Designing a minibinder against RuvC

The target is the bacterial crossover junction endodeoxyribonuclease RuvC, with this sequence: MRVIGIDPGTIVCGYGIVEKGPRNTLAHIHSGEIKLKQKSTLQDRLKAVYDSLGSTIEEYSPDHLCLEKIFYHKSIRAAMTLGSVRGIVLLLAAEHNLPLFEYNSTELKMALTGYGRAEKGQVQEMVKIVLNLKTSHPKMSLDCSDALALCICHLNSMNNRM

The starting binder has this sequence: QLPPPEERFERLARIFLQFPFQDDPVEEVAEAVFRFYKKFWTPEDQEALGLSDSEIKERLKRIIRRLRQ

Computed backbone of the complex, before any changes:
């Protein structure tokens, strides 16, 4: 089973693809980020997200799409921008017939570290350990760790449903 | 509230055993969990246990052996 995790941000949209192999091994397949230029219009940023994630979905053919739930945002404008980016992701899921799954920050942290209030550094380190990301992917793993963590969280939740 | 340090050791050991360390020797898994613990847990949490590094590693080995049974 192959899953895509997407971490939509206001400045960077991170994504990662993880595949579950034999004996519950997890393999990093691909990860990347979409830089949302601060001075570009919202419609240009949404188009960049749509084109880049759409091409990635077509190339890697994931079976499931995973998102982080949003519970709180400090500003209404940032929340509306983030909601628009998430709308593009939901549209892509529908266009590609991808089942959509959402996880909150506590679920993600609990799955990766056993502690729902874990620091981001702890989550990032566990993503590297679980995916065996050493010198081959040091930069991309750090920038996309939350998206990869979503993949691990989802694949772990499916194992525990046995 | 935060789970007690002992419960956090067991939760970490389960995660490591579930993913990349399923078949690794007990000593290697315990060392990996210990390194993760030392890097990110607070000195306050470590002091609350009252355990040395070697005592923590031995406790991790016992937990890992139990979980693999």
């Amino acid at each position: 089973m192959r899953v895509i995790g997407i971490d939509p941000g206001t400045i960077v949209c991170g994504y990662g693809i993880v595949e579950k192999g034999p004996r519950n091994t997890l393999a990093h397949i691909h990860s990347g980020e979409i830089k949302l230029k601060q001075k570009s219009t919202l419609q240009d940023r949404l188009k960049a997200v749509y084109d880049s994630l759409g091409s990635t979905i077509e190339e890697y053919s994931p079976d499931h799409l995973c998102l982080e739930k949003i519970f709180y945002h400090k500003s209404i404008r940032a929340a509306m921008t983030l909601g628009s980016v998430r709308g593009i992701v939901l549209l892509l899921a529908a266009e590609h017939n991808l089942p959509l799954f959402e996880y909150n920050s506590t679920e993600l942290k609990m799955a990766l570290t056993g502690y729902g209030r874990a620091e981001k550094g702890q989550v990032q380190e566990m993503v590297k350990i679980v995916l065996n990301l050493k010198t081959s992917h040091p930069k991309m793993s750090l920038d996309c760790s939350d998206a990869l963590a979503l993949c691990i969280c989802h694949l772990n939740s499916m194992n525990n449903r046995m | 509230q935060l789970p007690p340090p002992e419960e956090r050791f067991e939760r970490l050991a389960r995660i490591f055993l579930q993913f990349p360390f399923q078949d690794d020797p007990v000593e290697e898994v315990a060392e990996a969990v210990f390194r993760f613990y030392k890097k990110f847990w607070t000195p306050e949490d470590q002091e609350a246990l009252g355990l040395s590094d070697s005592e923590i590693k031995e406790r991790l080995k016992r937990i890992i052996r139990r979980l693999r049974q």

Every structure and every change in binding described here is a computed prediction, not a measurement.

What does Q18R do in the binder's first helix, where Q18 hydrogen-bonds to target N156? Predicted binding is about the same, and the starting sequence remains the working design. The arginine rests against N156 without the hydrogen bond, which suggests that this bond is dispensable.

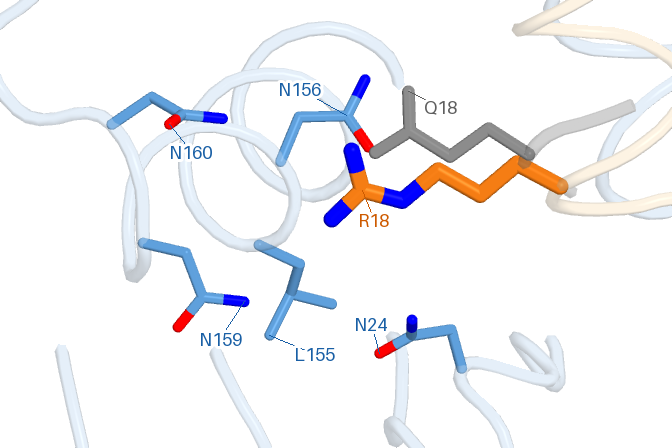
Q18R near target N24, L155, N156, N159 and N160, with the old side chain in gray, the new one in orange and the target's residues in blue. Only one of the repeated predictions is pictured each time, with dashes for its possible hydrogen bonds; the text counts only contacts that most of the models share.

Binder L2, in the opening loop, lies against target Y115, while R11, in the first helix, touches target G114 and hydrogen-bonds to its backbone. How does L2F/R11L fare? It is predicted to bind more weakly and is dropped. No reliable bound structure emerges. A leucine side chain cannot donate arginine's hydrogen bond, but either substitution could be responsible.

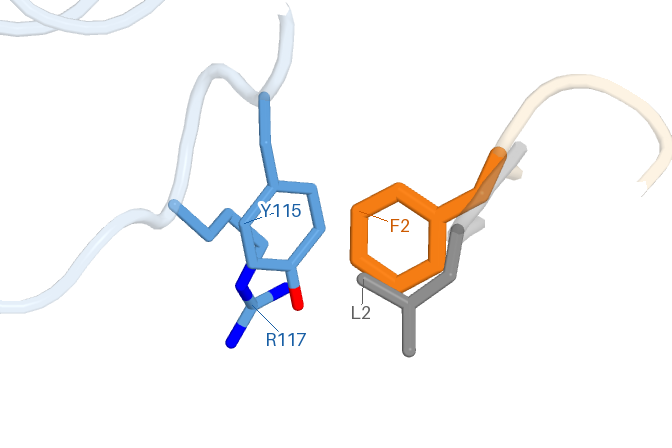
L2F beside target Y115 and R117.

Can F16M/F19M/F40I stand in for three aromatic rings? In the first helix, F16 contacts target M126 and I129, and F19 contacts target L26, V130 and N156. In the second, F40 covers target G121, Q122 and E125. The variant is inferior by the score and is set aside. Its placement on the target is uncertain. All the replacements are hydrophobic, so shape probably matters too at one or more of these sites.

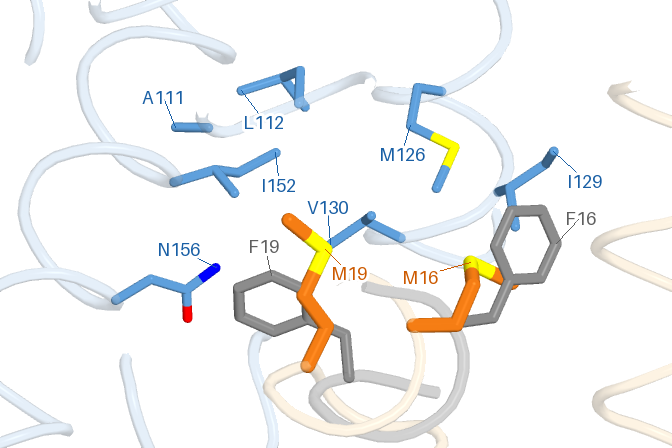
F16M and F19M among target A111, L112, M126, I129, V130, I152 and N156.

What about F19L alone, which replaces only the ring against target L26, V130 and N156? This substitution is predicted to destabilize the complex, so F19 stays. There is no dependable model of the new contacts, though the smaller leucine may fill the site less well in this binder.

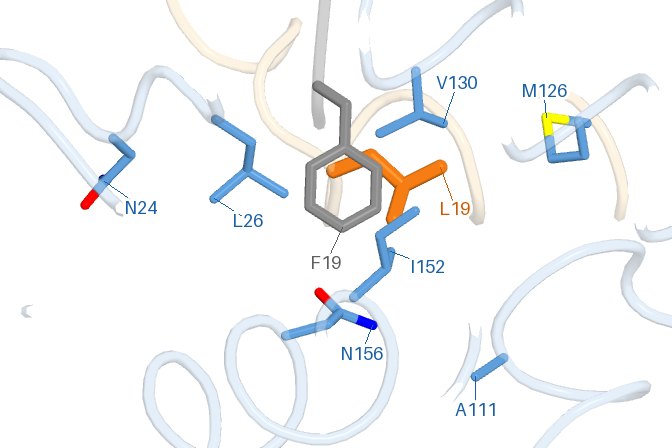
F19L with target L26, A111, M126, V130, I152 and N156.

Binder P3 sits against target Y115 from the opening loop, so what follows from P3G? The variant is about level by the score, and the working design is unchanged. Glycine makes no lasting contact, and binder I15 loses touch with target M126. Neither contact seems to contribute much here.

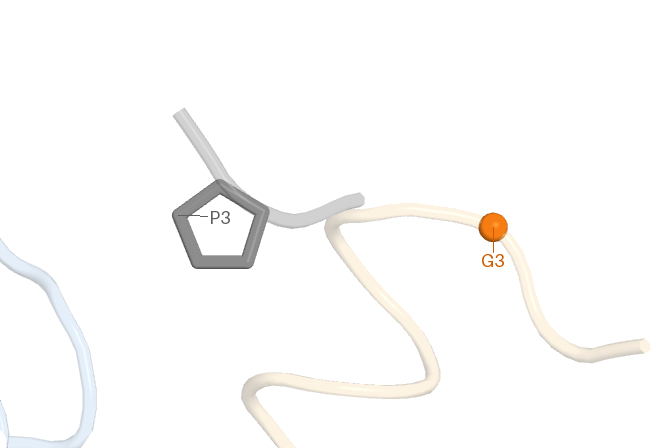
P3G, with the old binder laid onto the new pose and no target residue close enough to draw.

How does L2P/R14E/P20A compare? L2 touches target Y115. In the first helix, R14 has no consistent partner on the target, and P20 meets target I129 and V130. Predicted binding hardly moves, and the variant is not kept. P2 only grazes Y115, E14 stays free of the target, and A20 retains I129. Binder I15 gains target L112, while R11 loses its bond to target G114, so gains and losses may cancel.

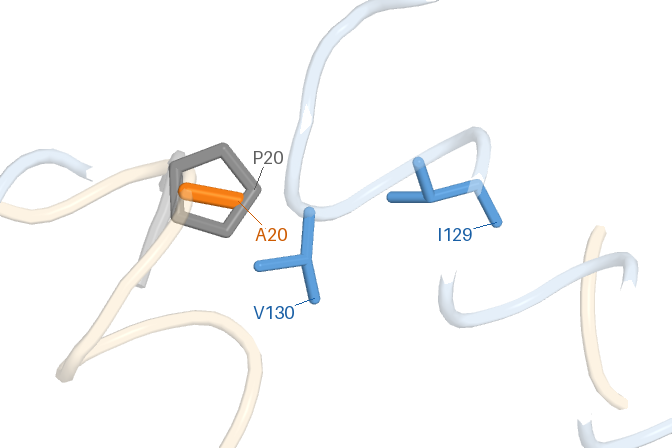
P20A next to target I129 and V130.

What if the alanine comes with a different partner, as I15V/P20A? In the first helix, I15 lies on target T113 and M126, and P20 on target I129 and V130. The pair is predicted to bind more tightly and becomes the working design. V15 contacts target L112 and T113, A20 only brushes I129 and V130, and binder R8 and L12 now reach target Y115. The smaller residues may let the helix settle differently, although neither can be credited alone.

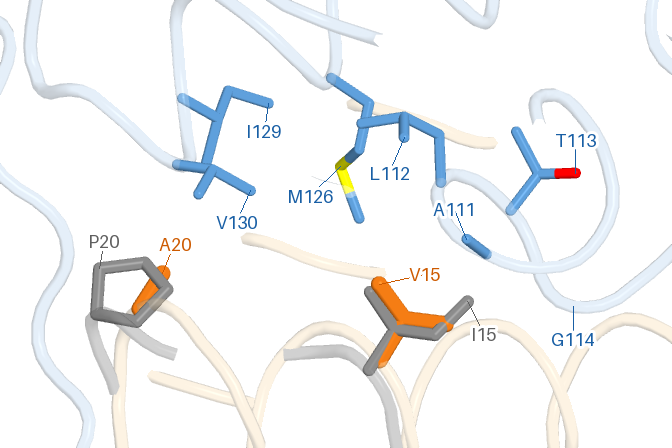
I15V/P20A with target L112, T113, M126, I129 and V130.

Binder F16 rests on target M126 and I129. What happens when F16N puts a small amide there? The substitution is predicted to destabilize the complex severely and is rejected. The binder cannot be placed with confidence. A likely reason is that methionine and isoleucine present a nonpolar surface, which asparagine covers poorly and which offers its amide little in return for lost water.

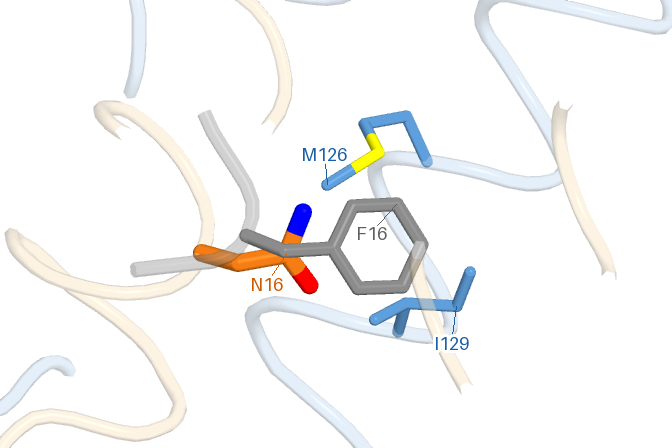
F16N facing target M126 and I129.

How does V15Y/K39R/F40Q affect the two helices' fit? V15 touches target L112 and T113. In the second helix, K39 forms a salt bridge with target E125, and F40 lies over target G121, Q122 and E125. This variant is far inferior by the score and is discarded, with no trustworthy structure to inspect. Tyrosine may crowd the valine's site, and glutamine gives up a flat nonpolar face, but the effects cannot be separated.

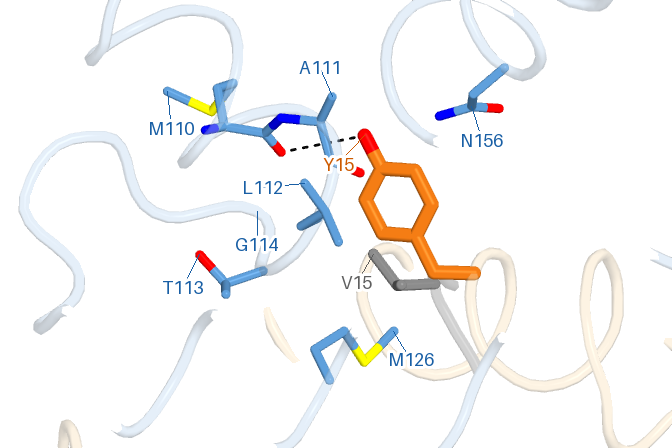
V15Y near target M110, A111, L112, T113, G114 and M126.

Would the more conservative L12M/K39R/F40Y behave differently? L12, in the first helix, contacts target T113 and Y115, K39 pairs with target E125, and F40 covers target G121, Q122 and E125. The variant is predicted to bind much more weakly, and the working design stands. Its bound arrangement is unresolved. Because each replacement resembles the original, at least one site appears sensitive to shape or to an added polar group. K39R appears in both this variant and the previous one, but so does a substitution at F40.

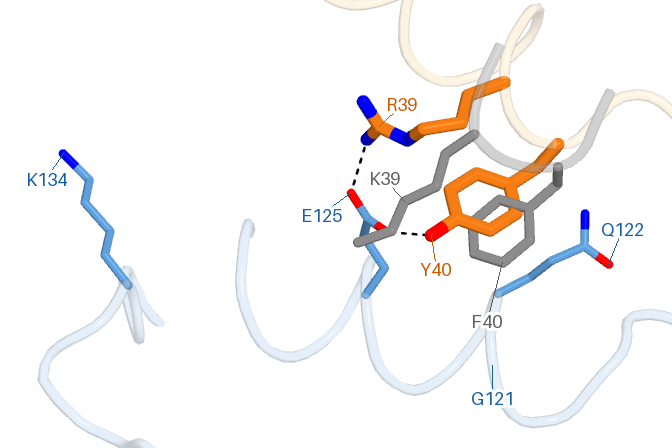
K39R and F40Y with target G121, Q122, E125 and K134.

What does L2M do to the loop residue that leans on target Y115? It is predicted to destabilize the complex, so L2 is retained. Methionine still reaches Y115, but packing is lost elsewhere: binder L12 with target Y115, V15 with target T113, and K39 with target E125. The cost may come from a shift in how the whole binder sits.

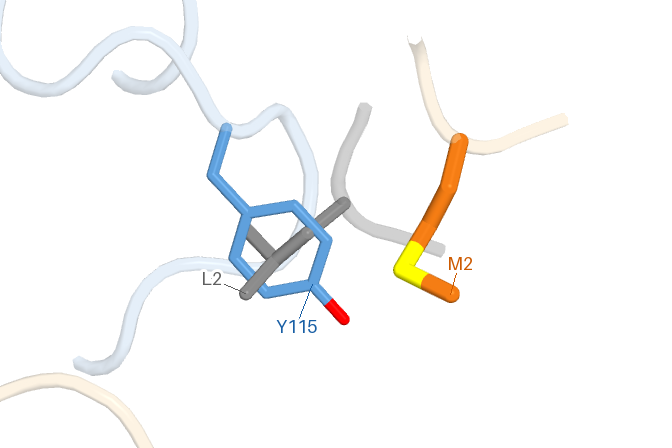
L2M beside target Y115, with the old binder laid onto the new pose.

Binder L12 lies against target T113 and Y115, and D23, in the loop after the first helix, now makes only glancing contact with target R23. What comes of enlarging both with L12F/D23E? The result is far inferior by the score and is not adopted. No convincing pose is found. The ring may be too bulky for the leucine's site, though the longer acid could also contribute.

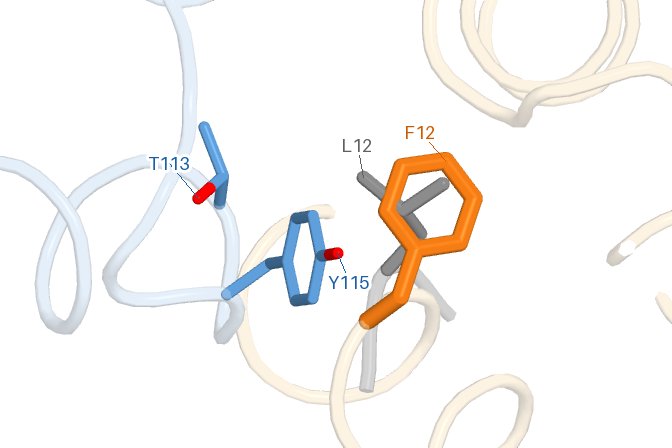
L12F against target T113 and Y115.

How does F19L fare with V15 and A20 in place, where F19 contacts target L26, V130, I152 and N156? This time it is predicted to stabilize the complex, and it joins the working design. Leucine keeps V130, I152 and N156 and exchanges L26 for target L112. Binder A20 settles onto V130, although R11 loses its bond to target G114 and L12 leaves target Y115. The same substitution was unfavorable in the starting binder, so its effect depends on I15V/P20A. Those neighbors may position the helix so that a smaller side chain fits.

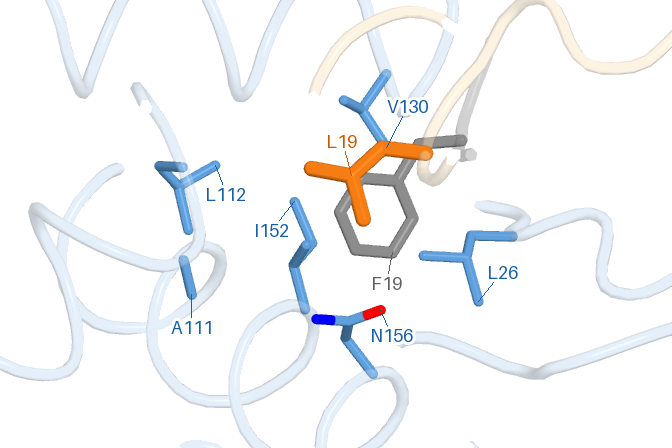
F19L among target L26, A111, L112, V130, I152 and N156.

Can a flexible chain replace the ring over target G121, Q122 and E125, as in F40M? The variant is predicted to bind more weakly, and F40 stays. Methionine holds Q122 and E125 but misses G121. Glycine leaves the target helix's backbone exposed, and a broad ring probably covers that surface better.

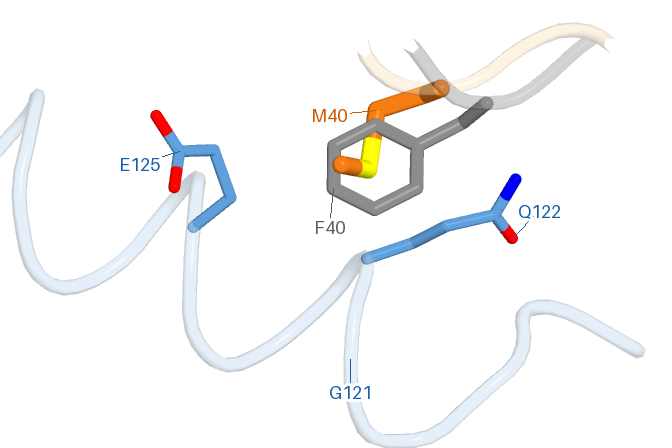
F40M over target G121, Q122 and E125.

What is the effect of Q18R/D24S/F36Q? Q18 now just skims target N156 and N160, the loop residue D24 has no persistent target contact, and F36, in the second helix, lies on target Q122, E125 and M126. The variant is predicted to bind far more tightly and becomes the working design. Q36 hydrogen-bonds to Q122 and E125 while still touching M126. R18 remains peripheral, and S24 stays clear of the target. Binder R11 regains its bond to target G114, and L12 reaches M126. Glutamine can satisfy polar groups that a phenyl ring merely covers, which makes F36Q a plausible contributor. It is not tested alone, however, and the other two substitutions also make the binder's net charge more positive.

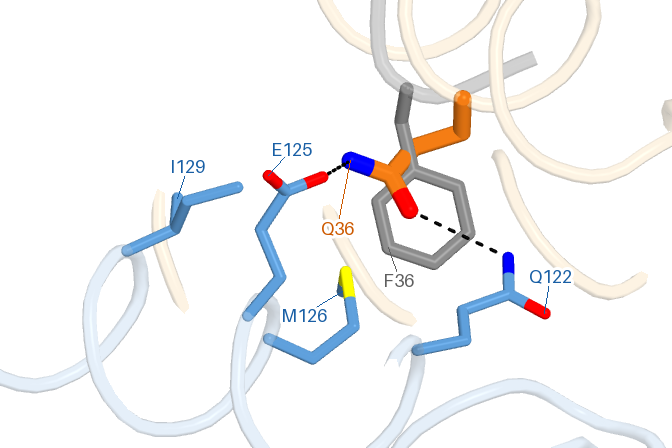
F36Q with target Q122, E125, M126 and I129.

Does P4T matter, given that P4, in the opening loop, has no regular contact with the target? The variant is superior by the score and is carried forward. Threonine finds no steady partner either, so its own contacts do not explain the gain. Binder L2 moves from target Y115 to R117, binder R8 picks up Y115, and R11 loses its bond to target G114. Removing a proline may free the loop to rearrange.

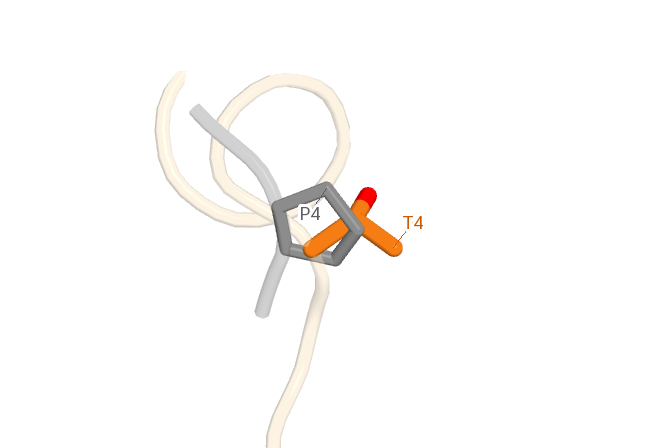
P4T, with no target residue near enough to be drawn.

The best design overall carries P4T/I15V/Q18R/F19L/P20A/D24S/F36Q. Its interface is modelled with confidence, and it is predicted to bind far more tightly than the starting binder. Its sequence is: QLPTPEERFERLARVFLRLAFQDSPVEEVAEAVFRQYKKFWTPEDQEALGLSDSEIKERLKRIIRRLRQ

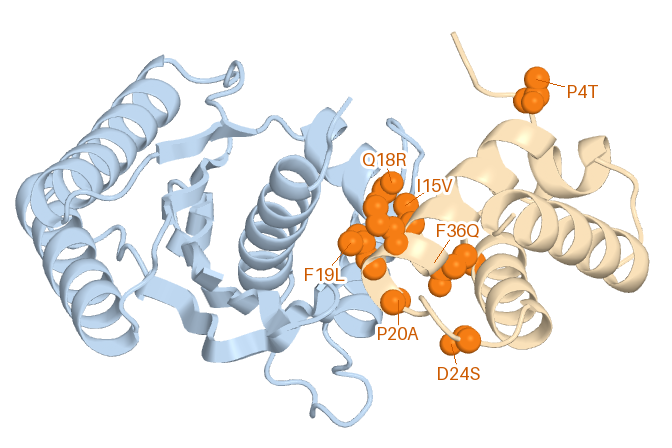
The whole final complex, with the target in pale blue, the binder in pale orange and the side chains that differ from the start as orange spheres.

Against this target, the predictions favor a first helix with carefully sized nonpolar side chains: L12 on target T113 and M126, V15 on target L112 and T113, F16 on target M126 and I129, and L19 on target V130. Leucine at position 19 is favored with V15 and A20 beside it, but not with the starting neighbors. On the second helix, they favor a mixed face, with Q36 hydrogen-bonding to target Q122 and E125, K39 pairing with E125, and the F40 ring covering target G121. At the edges, binder R18 bonds to target N156 and binder D23 pairs with target R23, though glutamine serves about as well at position 18 in the starting design. In the opening loop, leucine is preferred to methionine at position 2, and threonine to proline at position 4.

The predictions argue most directly against a small polar residue at binder position 16 and against trading the ring at position 40 for methionine. Large aromatics at positions 12 and 15, and arginine at position 39, also call for caution, although they appear only alongside other substitutions.